The starting design is a nanobody that sits against helices and an adjoining loop of its target, a DUF3253 domain-containing protein from Maricaulaceae. All structures and binding outcomes here are computed, not measured.

Target: MSEDVIETAILSLVEQRGPDKSICPSEAAREVFPEDFQSRMRHVRNAAIHLARQGKIVILRKGKPVDPENFKGVYRLAKAPEASAPEGDG

Starting design: QLQLVESGGGLVQAGGSMRLSCAASGSISGYLMGWHRQAPGKQRELVAAIFRDYTYYDDSVKGRFTISRDNTKNTVYLQMNSLKVEDTAVYYCARGGLLSEDNPYYWGQGTQVTVSS

A model of the two together, with the target as the first chain:
């Protein structure tokens, strides 16, 4: 379970936005630190990489998933696709 | 518009305890709720946050402060134990907006906490 507030915000926002949409990284920083979000952007990047390595989110560039270990430039974050088994009835 | 009203502040001796309450005029369910503080001459800072089952604490208050919420009463609490003079500040309750134009970020008006030695 994450004890990092930025990771918690990322997870919350991608969940709220839904699987077909993405968030800008600054949205996570602004949710938690509305008066100091710009200084948090490196933390957001590190948090995003950590979550993507765990498979909890995907990092997107121009709408396509990228390798969280090797990407540059403008990026967005989205909920990881679910590959769960089919649910039973009800 | 959503209103947040803090209460429970006041004067307390160092080492003492105090509980702050934040009553919301509308639902807080599903939103990030936070307690922020602003000491004289300093920037306002996040002290504690709660979102669903997750909690966050600034390192300066870990082990001493506990945030909790009661969604049925639309109320958030901050239990402050082992208070220090450096905890003296105006404490603000806030509700995150989930970055939605229909749900802006909301702030309370603040409650003063003064810790005397």
């Amino acid at each position: 379970m994450s004890e990092d507030v930025i990771e918690t915000a990322i997870l919350s926002l991608v969940e709220q936005r839904g699987p077909d949409k993405s968030i800008c990284p600054s949205e996570a920083a602004r949710e938690v630190f509305p008066e100091d979000f710009q200084s948090r952007m490196r933390h957001v990047r590190n948090a995003a990489i950590h979550l993507a390595r765990q498979g909890k989110i995907v990092i997107l560039r121009k709408g396509k998933p990228v390798d969280p270990e090797n990407f540059k430039g403008v990026y967005r974050l989205a909920k990881a696709p679910e590959a769960s088994a089919p649910e039973g009835d009800g | 518009q959503l209103q947040l009203v803090e209460s429970g502040g006041g004067l307390v001796q160092a080492g003492g305890s105090m509980r702050l309450s934040c009553a919301a005029s509308g639902s807080i369910s599903g939103y990030l709720m936070g307690w922020h503080r602003q000491a004289p001459g300093k920037q306002r800072e996040l002290v504690a946050a709660i979102f669903r089952d997750y909690t966050y604490y600034d390192d300066s208050v870990k082990g001493r402060f506990t945030i909790s919420r009661d969604n049925t009463k639309n109320t958030v609490y901050l239990q402050m134990n082992s208070l220090k003079v450096e905890d003296t500040a105006v404490y603000y309750c806030a509700r995150g907006g989930l970055l939605s134009e229909d749900n802006p970020y909301y702030w309370g008006q603040g409650t003063q906490v003064t810790v005397s030695s």

Numbering is sequential along each chain, not by an antibody scheme. In the binder's CDR2, Phe51 rests on target Thr8 and Ser12, and Tyr56 on target Val5. In CDR3, Gly97, Leu98 and Tyr105 hydrogen-bond to target Glu31, while Leu98 and Leu99 cover target Leu13. Framework residues Leu46 and Trp107 meet the target's Phe33 to Glu35 loop, and binder Arg44 forms a salt bridge with Glu35.

Is Y56I+Y105R likely to gain or lose affinity? Tyr56 touches target Val5, while Tyr105 lies against target Glu31 and Pro34 and hydrogen-bonds to the Glu31 backbone.

Prediction: Likely to lose a great deal. No reliable binding arrangement emerges, so the start remains the working design. Either aromatic ring, or both, may be needed to seat the binder.

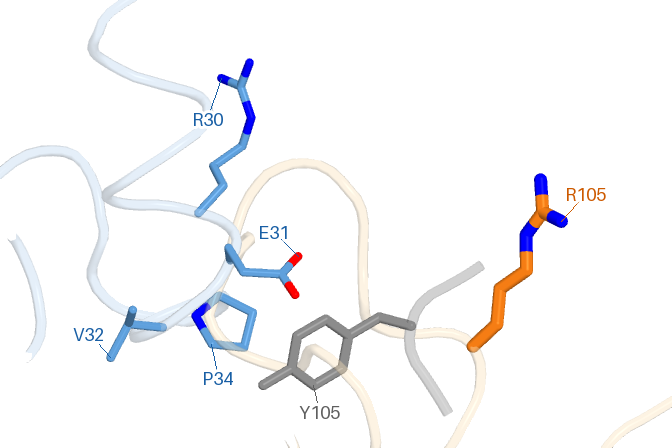
Y105R overlaid on the earlier pose, with the old side chain gray, the new one orange and target residues, including Glu31 and Pro34, blue. The close-ups each come from a single predicted structure, whose polar contacts are dashed; only those that persist from model to model count as bonds in the text.

Does L32Y+L98P retain, exceed or fall short of the working design's binding? Leu32 in CDR1 grazes target Glu31 and Val32. Leu98 contacts target Leu13 and Gln16 and makes a backbone hydrogen bond to Glu31.

Prediction: Falls far short, with no convincing placement. Proline lacks a backbone NH and may disrupt that bond, while tyrosine may crowd position 32.

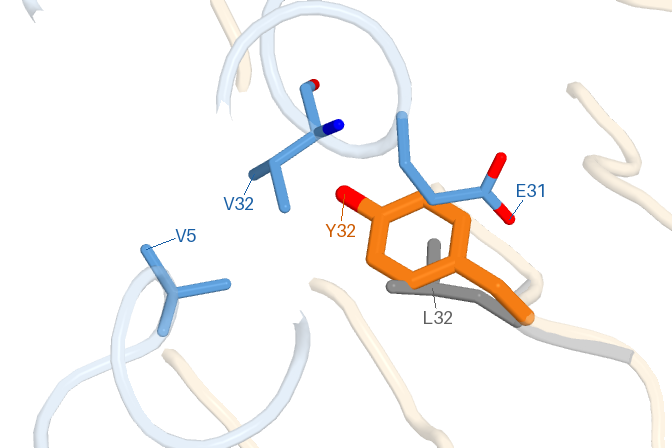
L32Y overlaid on the earlier pose, near target Glu31 and Val32.

Does Y54V+E101P damage the interface? Tyr54 in CDR2 only brushes target Ser2 and Thr8, and Glu101 in CDR3 has no lasting contact.

Prediction: No, it likely benefits binding greatly, and this variant becomes the working design. Val54 settles against target Asp4 and Val5, while Pro101 stays off the target. The compact valine may fit the start of the helix better. Proline may also stiffen CDR3, and it removes a negative charge near an acidic surface, so neither substitution gets sole credit.

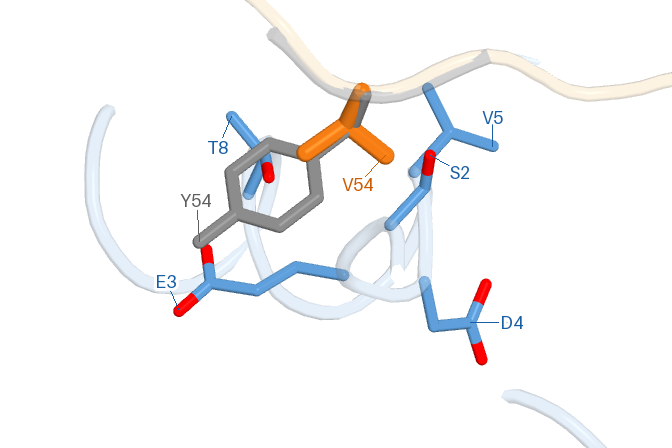
Y54V near target Asp4, Val5 and Thr8, with the old binder overlaid on the new pose.

Is affinity likely to rise or fall with T55I+G97S? Thr55 in CDR2 makes no regular contact, and Gly97 now just skims target Glu31.

Prediction: Likely to fall sharply. The binder cannot be placed with confidence. CDR3 may need glycine's small size or backbone freedom, though Ile55 could contribute.

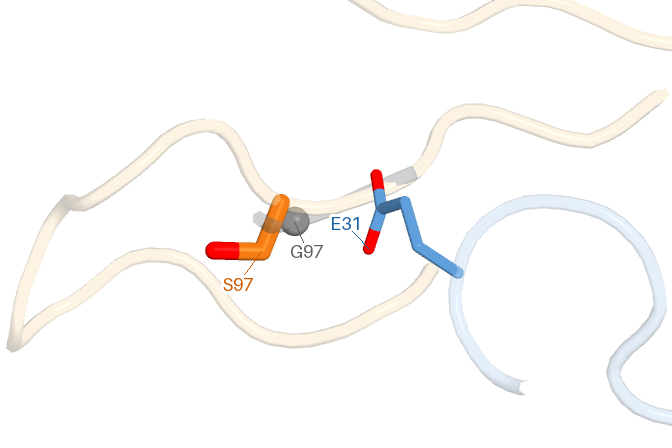
G97S overlaid on the earlier pose, beside target Glu31.

How does L99I+Y105R compare with the working design? Leu99 leans on target Glu27, and Tyr105 holds target Glu31 and Pro34.

Prediction: Falls far short, without a dependable pose. Y105R again accompanies this result, suggesting that flexible, charged arginine is a poor stand-in for tyrosine's ring and hydroxyl.

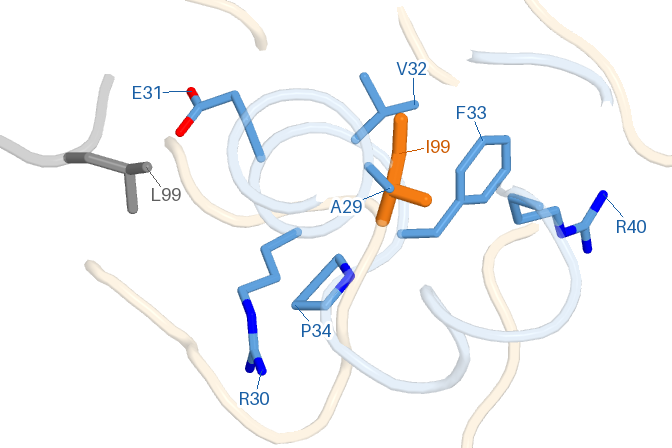
L99I overlaid on the earlier pose, with target Arg30, Glu31 and Pro34.

Does V54Y+L99E harm the interface? Val54 sits against target Asp4 and Val5, and Leu99 against target Glu27.

Prediction: Yes, binding likely suffers severely, and no clear complex forms. The start docks with Tyr54 present, so its return is probably not the whole explanation. The new glutamate may be repelled by target Glu27 and Glu31.

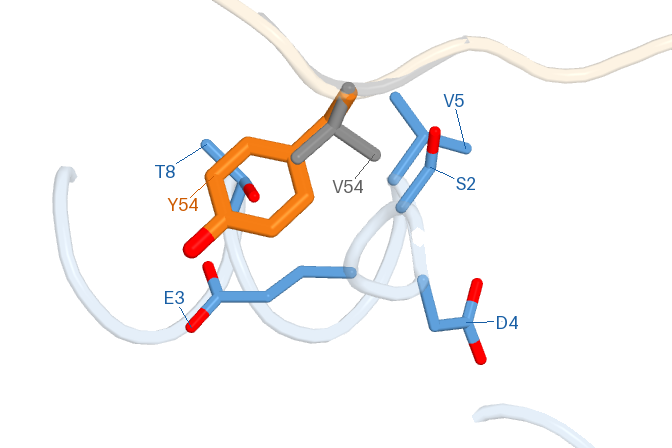
V54Y overlaid on the earlier pose, near target Asp4, Val5 and Thr8.

Should Y56L+G97R gain or lose affinity? Tyr56 spans target Val5 and Phe33, and Gly97 lightly touches target Glu31.

Prediction: Likely to lose affinity. Leu56 keeps both partners and adds target Met1, and Arg97 makes a backbone hydrogen bond to Glu31. However, binder Leu46 and Leu98 lose their packing against target Val32 and Glu31, respectively. The local gains seem to cost a good fit elsewhere.

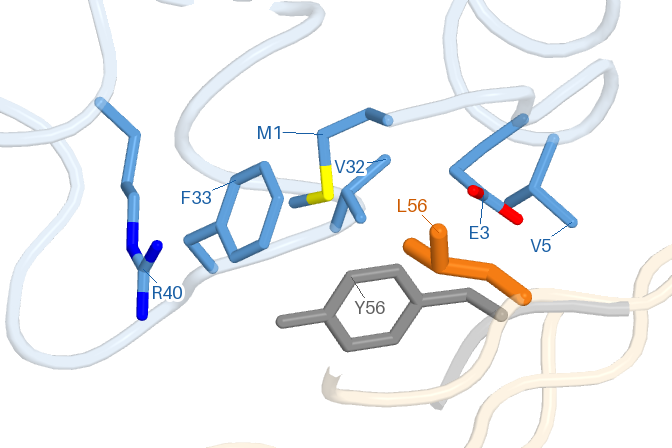
Y56L with target Met1, Val5 and Phe33.

Does Y56T+L98P match, beat or trail the working design? Tyr56 covers target Val5 and Phe33. Leu98 rests on target Glu31 and makes backbone hydrogen bonds to it and to target Gln16.

Prediction: Trails it by far. Thr56 reaches only Val5, and Pro98 loses the hydrogen bonds. Binder Leu46 also slips from target Val32, and binder Val54 from target Asp4 and Val5. A shorter side chain and a constrained backbone probably loosen the interface broadly.

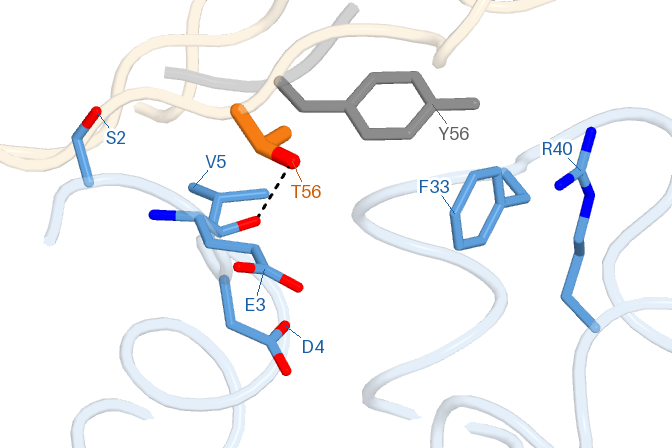
Y56T with target Val5 and Phe33.

Would G96Y+L99N damage the interface? In CDR3, Gly96 has only glancing contact with target Glu31, and Leu99 meets target Glu27.

Prediction: Yes, binding likely suffers greatly, leaving no trustworthy pose. There may be no room for a ring at position 96, and asparagine gives up leucine's nonpolar surface.

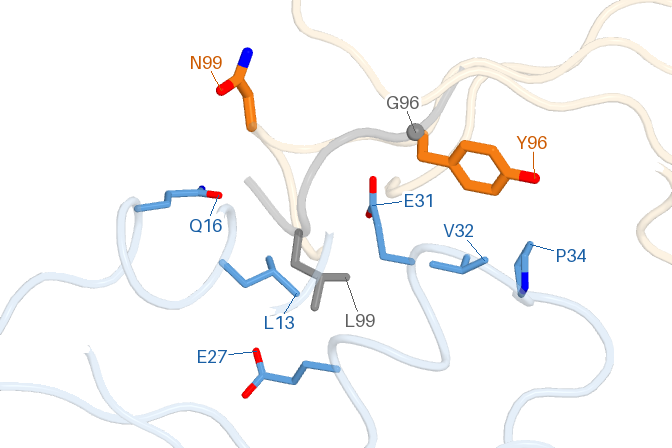
G96Y+L99N overlaid on the earlier pose, near target Leu13, Glu27 and Glu31.

Is F51L+T55L likely to gain or lose affinity? Phe51 lies along target Thr8, Ala9 and Ser12, while Thr55 has no steady partner.

Prediction: Likely to gain affinity, and both substitutions enter the working design. Leu51 keeps Thr8 and Ala9, and Leu55 grazes target Glu3. Binder Val54 adds target Thr8, although binder Leu99 leaves target Glu27. A smaller hydrophobic residue at 51 may let CDR2 settle closer to the helix, but the two effects cannot be separated.

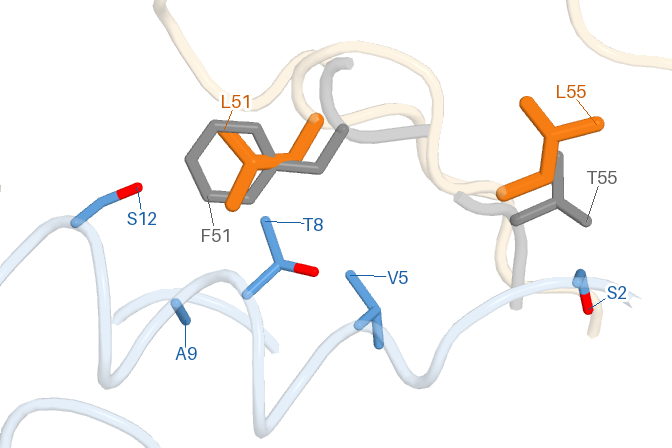
F51L+T55L with target Thr8, Ala9 and Ser12.

Does L99I+Y105W retain, exceed or fall short of this working design's binding? Leu99 now merely brushes target Gln16. Tyr105 still bonds to the backbone of target Glu31 and lies against Glu31 and Pro34.

Prediction: Falls far short. Ile99 packs against Gln16, and Trp105 keeps the ring contacts but not the hydrogen bond. Framework His36 also loses its packing with target Glu35. The missing tyrosine hydroxyl is a plausible cause.

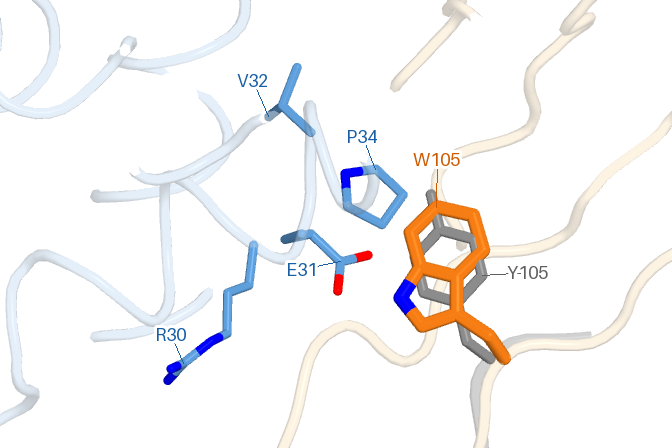
Y105W with target Glu31 and Pro34.

Does L32F+Y56T weaken the interface? Leu32 now rests on target Val32, and Tyr56 on target Val5 and Phe33.

Prediction: Yes, binding likely suffers badly, with no settled docking position. Threonine is probably too short to bridge Val5 and Phe33, as before, and phenylalanine may be too bulky in CDR1.

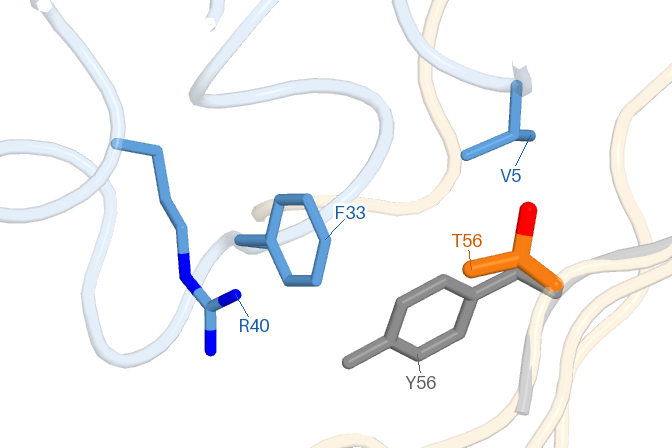
Y56T overlaid on the earlier pose, near target Val5 and Phe33.

Which way is affinity likely to move with G97D+P101R? Gly97 scarcely meets target Glu31, and Pro101 has no stable contact.

Prediction: Likely down. Asp97 finds no steady partner, and Arg101 only skims target Leu13 and Glu31. Binder Leu98 loses its backbone bond to Glu31, and binder Val54 leaves target Thr8. An acid near Glu31, or the loss of proline's rigidity, may shift CDR3.

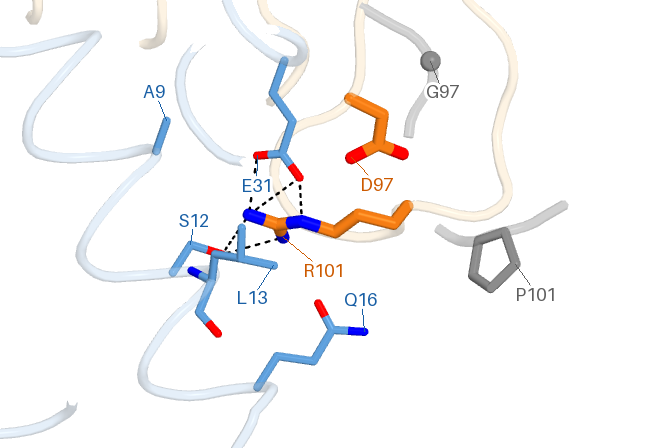
G97D+P101R near target Leu13 and Glu31, with the old binder overlaid on the new pose.

Where does L32K+V54N stand against the working design? Leu32 contacts target Val32, and Val54 nestles among target Glu3, Asp4, Val5 and Thr8.

Prediction: Far short of it, with no credible pose. Both substitutions put polar groups where nonpolar side chains were packed, and stripping water from them is probably costly.

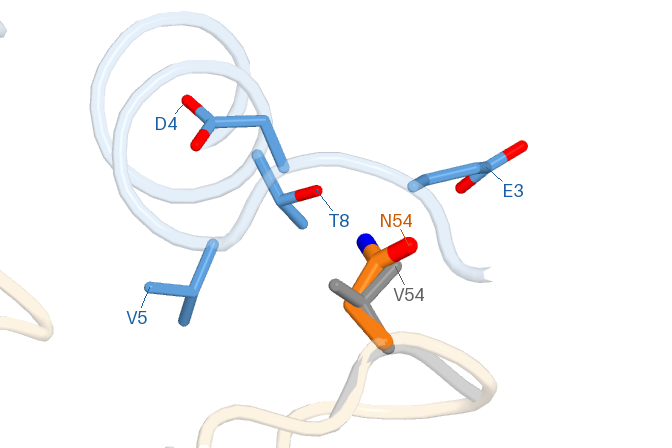
V54N overlaid on the earlier pose, among target Glu3, Asp4, Val5 and Thr8.

Would S100R+Y105F harm the interface? Ser100 in CDR3 grazes target Gln16, while Tyr105 hydrogen-bonds to target Glu31 and covers it and Pro34.

Prediction: Yes, binding likely suffers greatly. Arg100 rests on Gln16, and Phe105 preserves the packing without the hydrogen bond. Binder His36 loses both its bond and its packing with target Glu35. As with tryptophan, a ring alone seems insufficient, though Arg100 may share the blame.

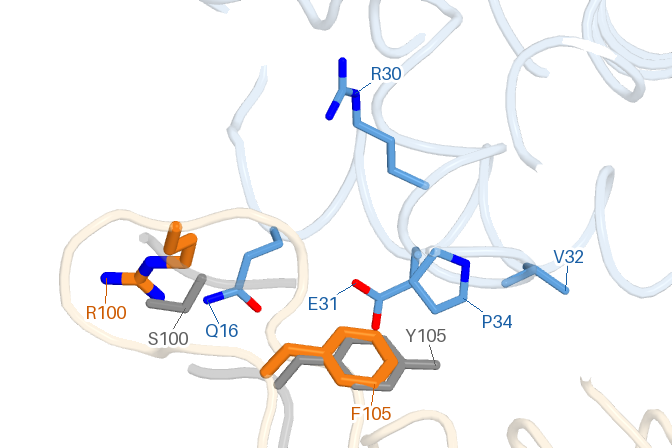
S100R+Y105F with target Gln16, Glu31 and Pro34.

Is G96R+S100H likely to gain or lose affinity? Gly96 lightly touches target Glu31, as Ser100 does target Gln16.

Prediction: Likely to lose heavily. Arg96 packs against Glu31 and forms a salt bridge with it, while His100 makes no lasting contact. Binder His36 and Trp107 lose their packing with target Glu35 and Pro34, respectively. Making room for arginine may pry the framework from this loop, outweighing the charge pair.

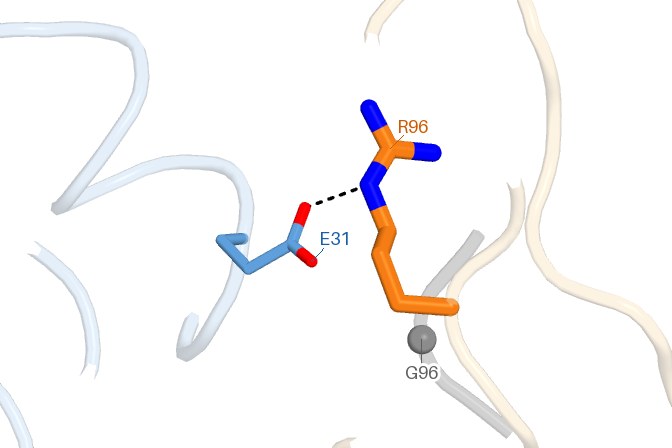
G96R beside target Glu31.

Does Y56Q+Y105K match, exceed or fall short of the working design? Tyr56 bridges target Val5 and Phe33, and Tyr105 engages target Glu31 and Pro34.

Prediction: Falls far short, with no well-defined complex. Flexible polar chains probably cannot replace the flat packing surfaces of the tyrosines.

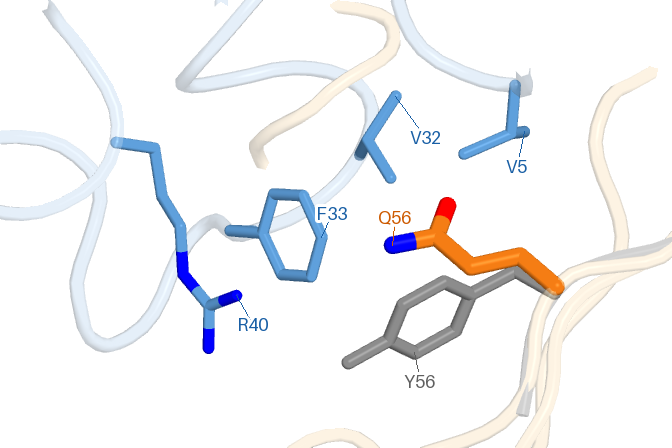
Y56Q overlaid on the earlier pose, near target Val5 and Phe33.

The best design overall carries F51L+Y54V+T55L+E101P. It is predicted to bind far better than the start, with a confidently modelled interface.

Final design: QLQLVESGGGLVQAGGSMRLSCAASGSISGYLMGWHRQAPGKQRELVAAILRDVLYYDDSVKGRFTISRDNTKNTVYLQMNSLKVEDTAVYYCARGGLLSPDNPYYWGQGTQVTVSS

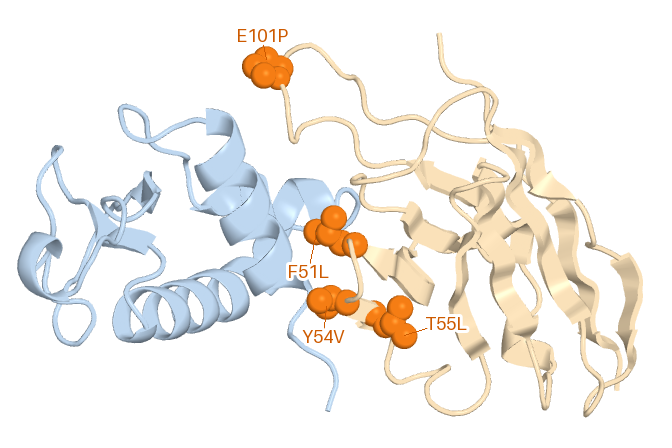
The final complex, with the target pale blue, the binder pale orange and side chains that differ from the start as orange spheres.

The predictions favor compact hydrophobic side chains against the target's first helix: binder Leu51 on target Thr8 and Ala9, and binder Val54 among target Glu3, Asp4, Val5 and Thr8. They also favor covering the target's nonpolar Val5, Val32 and Phe33 with binder Leu32, Leu46 and Tyr56. Target Glu31 is best held by a backbone hydrogen bond from binder Leu98 and by tyrosine at 105, which supplies both a ring and a hydroxyl. The framework completes the site, with Trp107 on target Pro34 and with His36, Gln43 and Arg44 making polar contacts to target Glu35.

Because substitutions come in pairs, advice on any one position is an inference. In the binder, the predictions disfavor replacing either interface tyrosine or the glycines at 96 and 97, placing proline at 98, adding bulky or polar groups at 32 and 54, and making position 99 polar. Even a new salt bridge is not expected to help if the existing fit loosens to accommodate it.